Client: The target is a DUF2247 family protein from Bacillaceae: MKVSLDTFKENGVKYDWKTLYAGLKLDLIKRSDIVNFAVEFLTKHPGANNQNVVQLAWGDDDLDYENLLENILKESFSQDLNFDTEAWQLEKRKWRFAVLTNLKIKYQNNFEELLNRTC

The starting design is a 72-residue minibinder: MSELTPEEKREYLIDLGSKASRAIARAIKEQGMSLGEAIERVIKLIKVSAPDLDPEDIATVVSLALIFLSQQ

A model of the two together, with the target as the first chain:
Amino acid sequence: MKVSLDTFKENGVKYDWKTLYAGLKLDLIKRSDIVNFAVEFLTKHPGANNQNVVQLAWGDDDLDYENLLENILKESFSQDLNFDTEAWQLEKRKWRFAVLTNLKIKYQNNFEELLNRTC
Amino acid sequence: MSELTPEEKREYLIDLGSKASRAIARAIKEQGMSLGEAIERVIKLIKVSAPDLDPEDIATVVSLALIFLSQQ
């Protein structure tokens, strides 16, 4: 299951490169959302030509998206990449919220299917 | 000091055109962009990625990208 970044935008949840990395590690983020975020970043920060961001913005299918995001986090944010730390728990909670929000909408539209599933 | 031979430049523009065509296709299919919007995005990316290209070279890359798209 992939979740759109629009879920965050529509619910006033702030997101940045850390959020994108967490989404990738959890296998919840769409590649197109990473690409689009990188394009918007280059637009808002003209002259900030981080080559990892430029590569993400091109969006090639054979890119190592995880490595590019790790480089951005190390270079720009001095971020600890240990995904089990408290800093990453906040980002993981954002994704949990987004998943639950999308499941609630999906099952509200398919109420009979929801009732037929055993927990 | 980074002058390319005419052949090397031609190959570079072709490779960039191929990359641009794939980026355009993804923008249309995955993000629902119009062709015009996707072209504008790619021009921006070319300017950032290859700031030394003049407007004629950028036009060549876009023309190649559209040719590659039409062949799919």

Where do they meet?

Consultant: Mostly around the target's W58, which is surrounded by L16, K19 and A23 from binder helix 1 and V42, L45, I46 and S49 from helix 2. Binder K19 and R26 form salt bridges with target D60, and R26 also reaches D61 and the backbone of W58 and G59. Binder Q31, R41 and K44 meet a target helix bearing S32, N36, V39 and T43. All structures and binding effects here are a prediction model's presumably reasonable guesses, not measurements.

Client: Could you give me your verdict on A20Y/R22Y/V42W/K44L: a help, a hindrance, or neither for binding?

Consultant: A large predicted hindrance. The mutant can't be placed reliably on the target. Binder A20 and V42 lie beside target W58, so big rings may crowd it, and K44L removes the amine that hydrogen-bonds to target T43. This mutant can't separate those effects. The starting design remains our template, meaning the best so far.

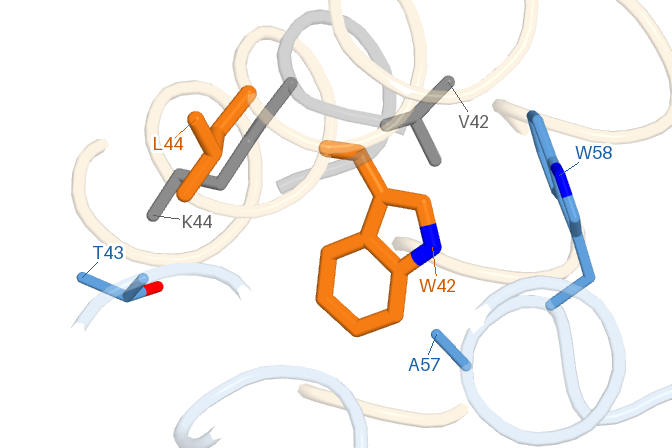
V42W/K44L near target T43, A57 and W58, with old side chains gray, new ones orange and target residues blue. The close-ups each come from a single predicted structure, whose polar contacts are dashed; some don't hold up in repeat predictions, and the text doesn't count them.

Client: What's the verdict on A20Y/E30T/V42Y/L45F?

Consultant: Unfavourable, with far weaker binding expected and no trustworthy complex. In the template, V42 rests against target W58, and L45 against A57 and W58. Aromatic rings may overfill that space, though any of the four edits could contribute.

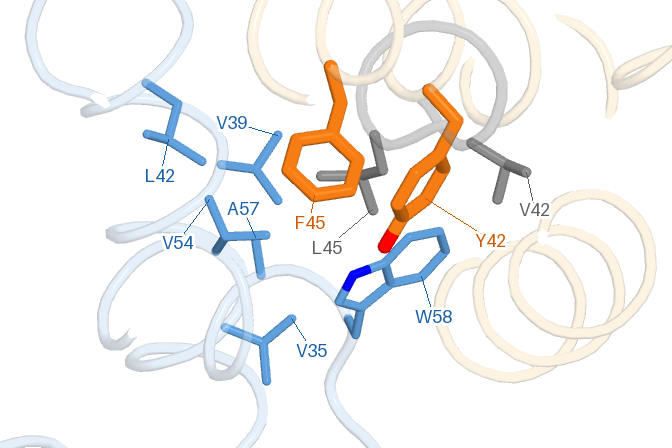
L45F/V42Y beside target V39, L42, A57 and W58.

Client: Good or bad for binding: R10E?

Consultant: Good, by prediction. Neither arginine nor glutamate at this helix 1 position keeps in touch with the target, so the contacts don't explain why reversing the charge helps. R10E joins the template.

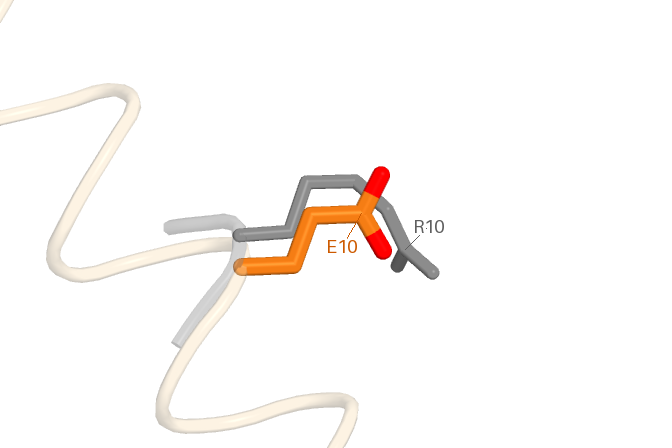
R10E, with no target residue close enough to show.

Client: Would A65G likely compromise the binder's hold on the target?

Consultant: Yes, the predicted hold weakens, so alanine stays. Position 65, in helix 3, is off the interface either way. Elsewhere, binder R22 gains a salt bridge to target D60 while binder Q31 stops resting on target S32. Glycine tends to destabilise helices, which may be the cost.

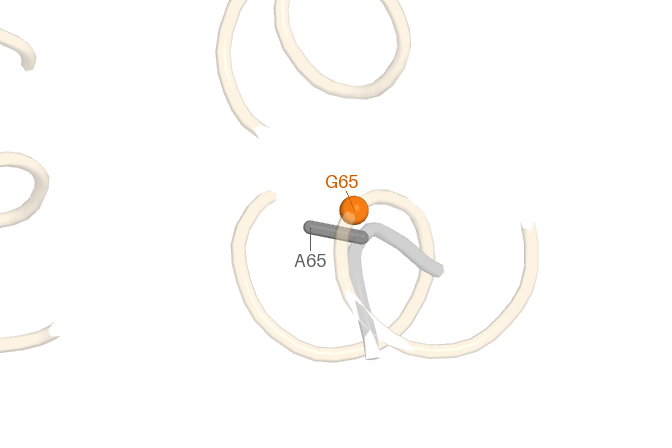
A65G, with no target residue in range.

Client: If L45F went into the binder, would the complex be more or less stable?

Consultant: Much less stable, as modelled. Leucine on helix 2 fits against target A57 and W58, but with phenylalanine no convincing arrangement emerges. Both are hydrophobic, so the larger, flat ring is probably a poor fit.

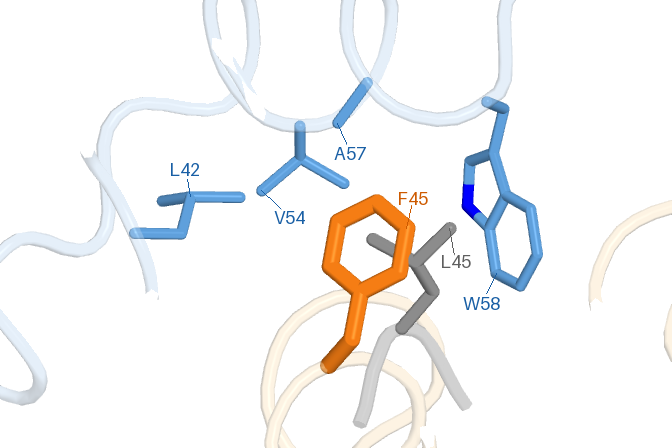
L45F beside target L42, V54, A57 and W58.

Client: Is V42W alone a help, a hindrance, or neither?

Consultant: A major hindrance in the prediction. The compact valine touches target W58, whereas the mutant has no dependable position on the target. I infer that the bulky new indole competes for the space W58 needs.

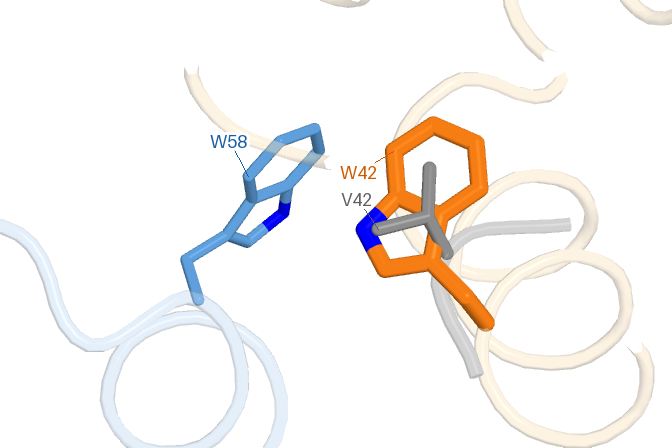
V42W next to target W58.

Client: What's your verdict on A20I?

Consultant: Unfavourable, with much weaker predicted binding. This helix 1 alanine only grazes target W58, yet isoleucine leaves the binder's placement uncertain. A light contact need not mean there is room to fill.

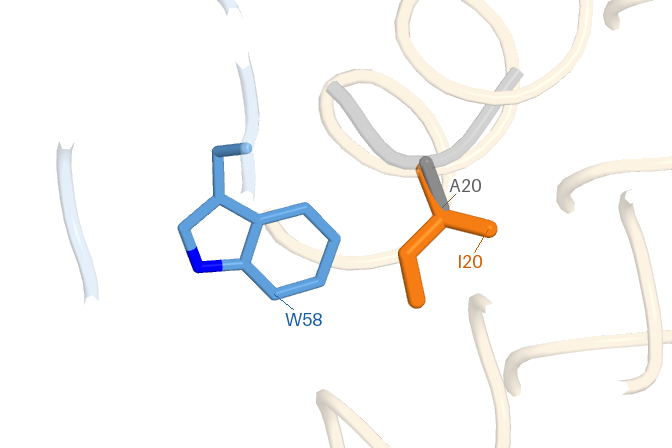
A20I next to target W58.

Client: And A20L, good or bad for binding?

Consultant: Very bad, the prediction says, again without a credible complex. Leucine suits helices better than isoleucine does, so their shared failure points to excess size beside target W58. The template keeps A20.

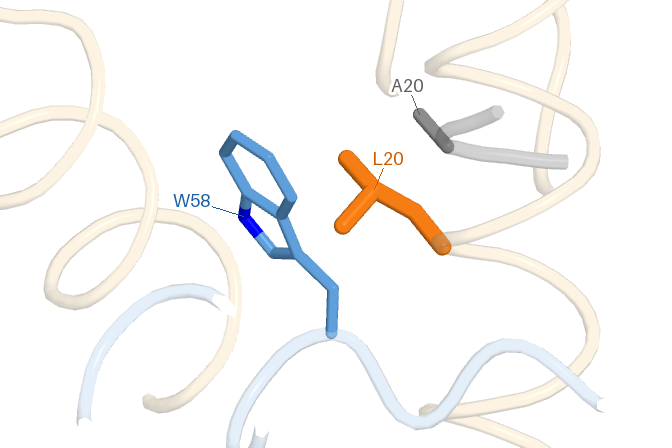
A20L next to target W58.

Client: Would K44V likely compromise the binder's hold?

Consultant: Unlikely; the hold is expected to tighten. In the current template this helix 2 lysine only brushes target T43, and so does valine. Meanwhile binder A20 settles against target W58, and binder V48 leaves target N49. A small shift in seating may be responsible, as the contact at 44 doesn't explain the gain. K44V is carried forward.

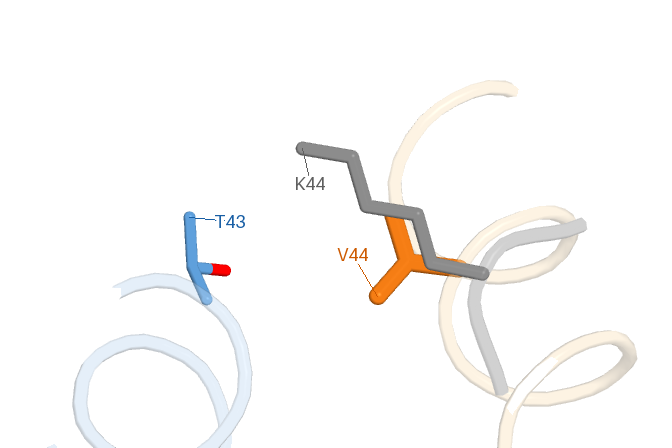
K44V near target T43.

Client: With K19W in the binder, would the complex be more or less stable?

Consultant: Far less stable, by prediction, with no well-defined binding arrangement. Lysine does two jobs here: its hydrocarbon stem lies against target W58, and its positive tip pairs with target D60. Tryptophan gives up the charge and adds bulk, and either could matter.

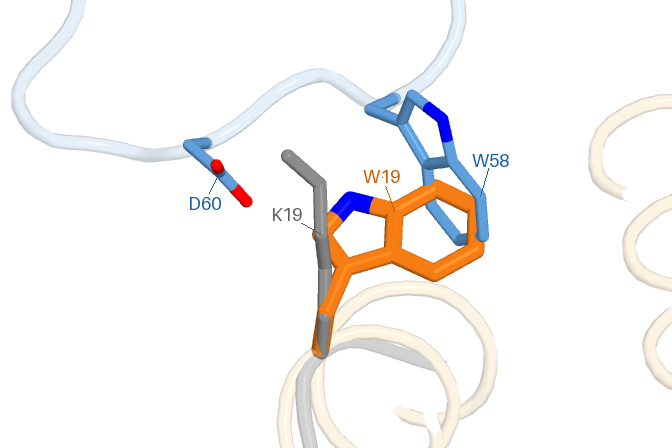
K19W laid onto the earlier design's pose, beside target W58 and D60.

Client: Could I have your verdict on A23F/V42M/L45I/S49M: help, hindrance, or neither?

Consultant: Neither, really; predicted binding is about level. All four new side chains touch target W58. Binder M42 makes a contact that valine lacks in this template, and M49 trades serine's hydrogen bond to W58 for packing against target V54 and W58. Binder V44 also gains target L42 and T43, and binder V48 gains target P46. Some larger residues evidently fit, but the added contacts bring no net benefit, and the template stands.

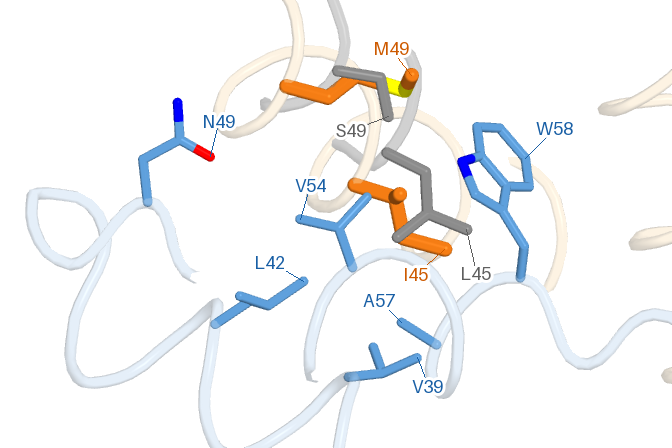
L45I/S49M beside target V54, A57 and W58.

Client: What's the verdict on F68K?

Consultant: Neutral. Computed binding is essentially unchanged. Neither residue at this helix 3 position engages the target, which may be why such different chemistry is tolerated. F68 stays.

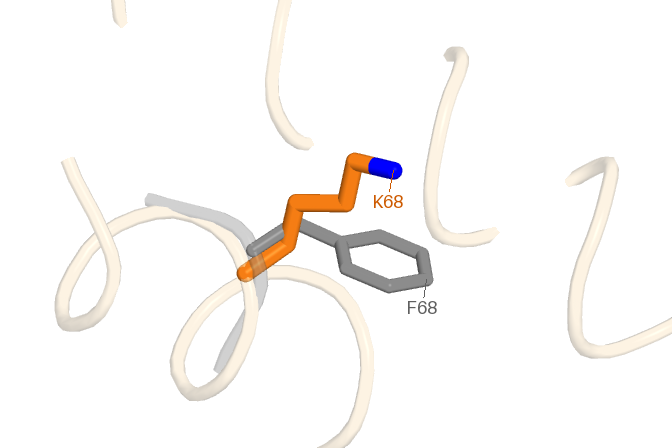
F68K, with no target residue near enough to draw.

Client: Good or bad for binding: K47R?

Consultant: Neither good nor bad, as predicted. The edit preserves a positive charge on helix 2, and neither side chain makes lasting contact with the target. It isn't adopted.

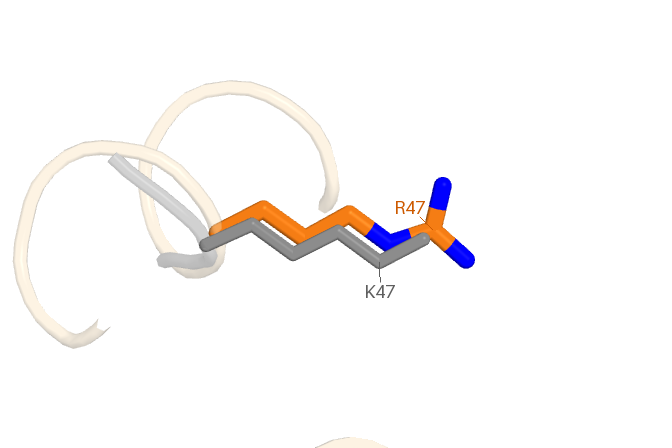
K47R, with no target residue close by.

Client: Would E3N/E30D/L45I/V48A likely compromise the hold on the target?

Consultant: Unlikely; the modelled hold tightens. Binder D30 gains a salt bridge to target R31, though, like glutamate, it sits near the negative target D61. Binder I45 keeps target A57 and W58 and adds V39, perhaps because isoleucine branches nearer the backbone. Binder A48 and V44 now both nestle against target L42, while binder S49 loses its hydrogen bond to target W58. Position 3, in a binder loop, stays off the interface. No single edit can claim the gain, and all four enter the template.

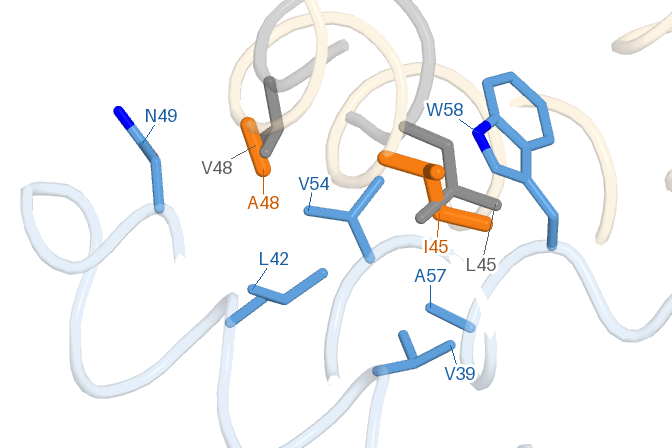
L45I/V48A beside target V39, L42, A57 and W58.

Client: If K19F/R41Y/I45L/A48S went in, would the complex be more or less stable?

Consultant: Much less stable is the prediction, and the mutant finds no reliable seat. The edits remove binder K19's charge beside target D60, replace the R41 that hydrogen-bonds to target N36, and put a polar serine where alanine meets target L42. Leucine at 45 serves in earlier templates, so I suspect the others more, without being able to choose among them.

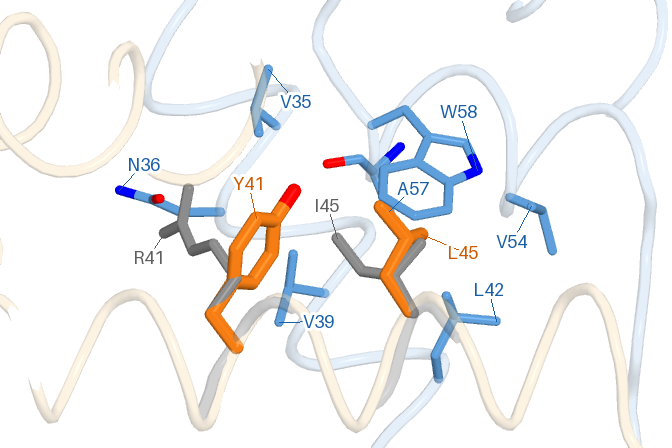
I45L/R41Y laid onto the earlier design's pose, near target N36, V39, A57 and W58.

Client: Your verdict on Q31S: a help, a hindrance, or neither?

Consultant: Neither, in the prediction. Serine keeps glutamine's hydrogen bond to target N36 but loses the packing against target S32. Binder S49 gains packing with target W58, while binder R26 loses its packing with target D60. These changes may offset each other, and Q31 remains.

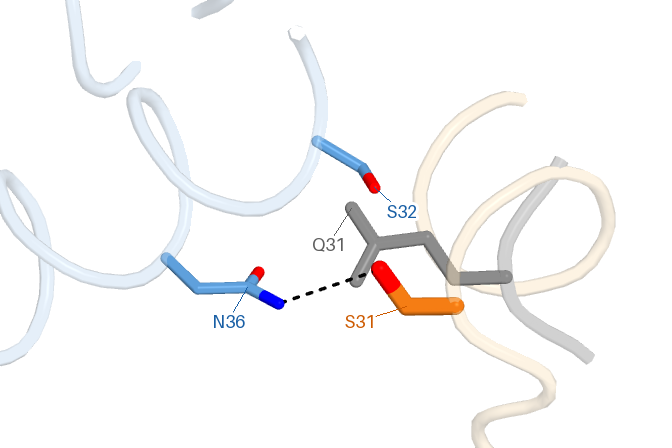
Q31S near target S32 and N36.

Client: What's the verdict on K29R?

Consultant: Neutral, with expected binding about the same. Lysine has no regular partner on the target, whereas arginine forms a salt bridge with target D61 but also approaches the positive target R31. Attraction and repulsion plausibly cancel, and the template keeps K29.

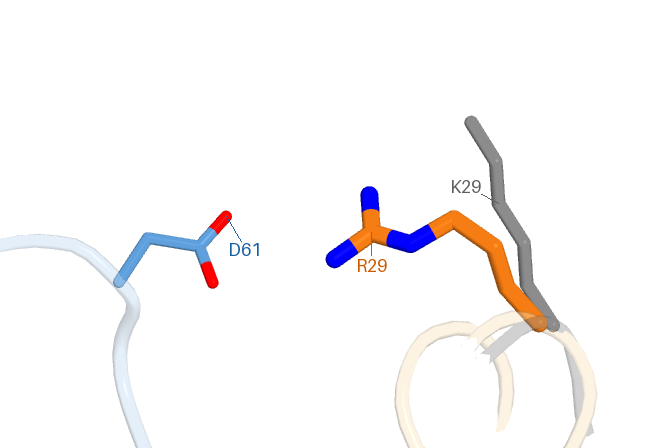
K29R near target D61.

Client: Good or bad for binding: K19E/R26N/Q31T/I46M?

Consultant: Bad, by a wide predicted margin. Binder E19 still touches target W58, but positions 19 and 26 both lose their salt bridges to target D60. Binder N26 hydrogen-bonds to target D61 and the G59 backbone, but no longer to the W58 backbone. Binder T31 loses the hydrogen bond to target N36, and binder I45 slips off target V39.

There are gains, including binder M42's position, still a valine here, and M46 against target W58, and binder R22 pairing with target D60, but they don't compensate. The lost polar contacts are a likely cause, though no edit is isolated.

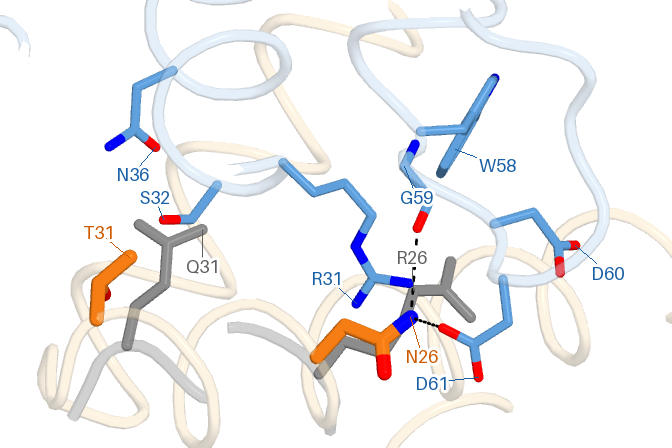
R26N/Q31T near target S32, N36, W58, G59, D60 and D61.

Client: Which design is best overall?

Consultant: The one carrying E3N/R10E/E30D/K44V/L45I/V48A. It is predicted to be a far better binder than the start, and its interface is modelled with confidence: MSNLTPEEKEEYLIDLGSKASRAIARAIKDQGMSLGEAIERVIVIIKASAPDLDPEDIATVVSLALIFLSQQ

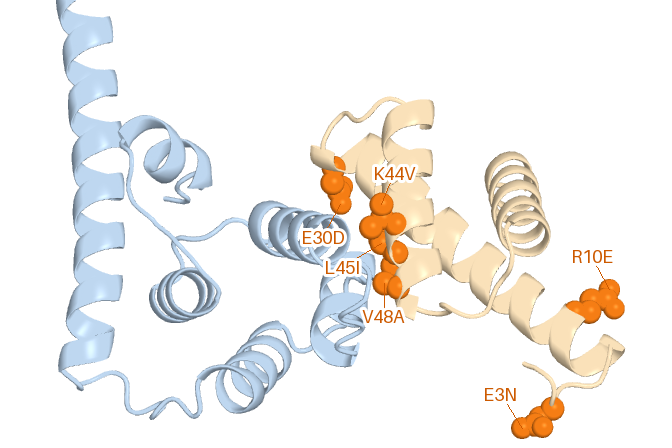
The whole final complex, with the target pale blue, the binder pale orange and side chains that differ from the start as orange spheres.

Client: So what does this target want from a binder?

Consultant: The predictions favour a close fit around target W58, made by binder K19, A20, A23 and I45. Position 20 does best small, and position 45 branched and aliphatic. Beside them, compact nonpolar residues at binder 44 and 48 cover target L42.

Around that core, they favour long, positive side chains at binder 19 and 26 to pair with target D60, with R26 also holding the target backbone at W58 and G59. Binder 31 and 41 supply hydrogen bonds to target N36, and either glutamine or serine serves at 31. Aspartate at binder 30 meets target R31, although its separate worth is unknown.

They argue against isoleucine or leucine at binder 20, tryptophan at 19 or 42, phenylalanine at 45, and glycine at 65 in helix 3, each unfavourable on its own. Above all, they favour leaving the target's W58 enough room and keeping the charged contacts beside it.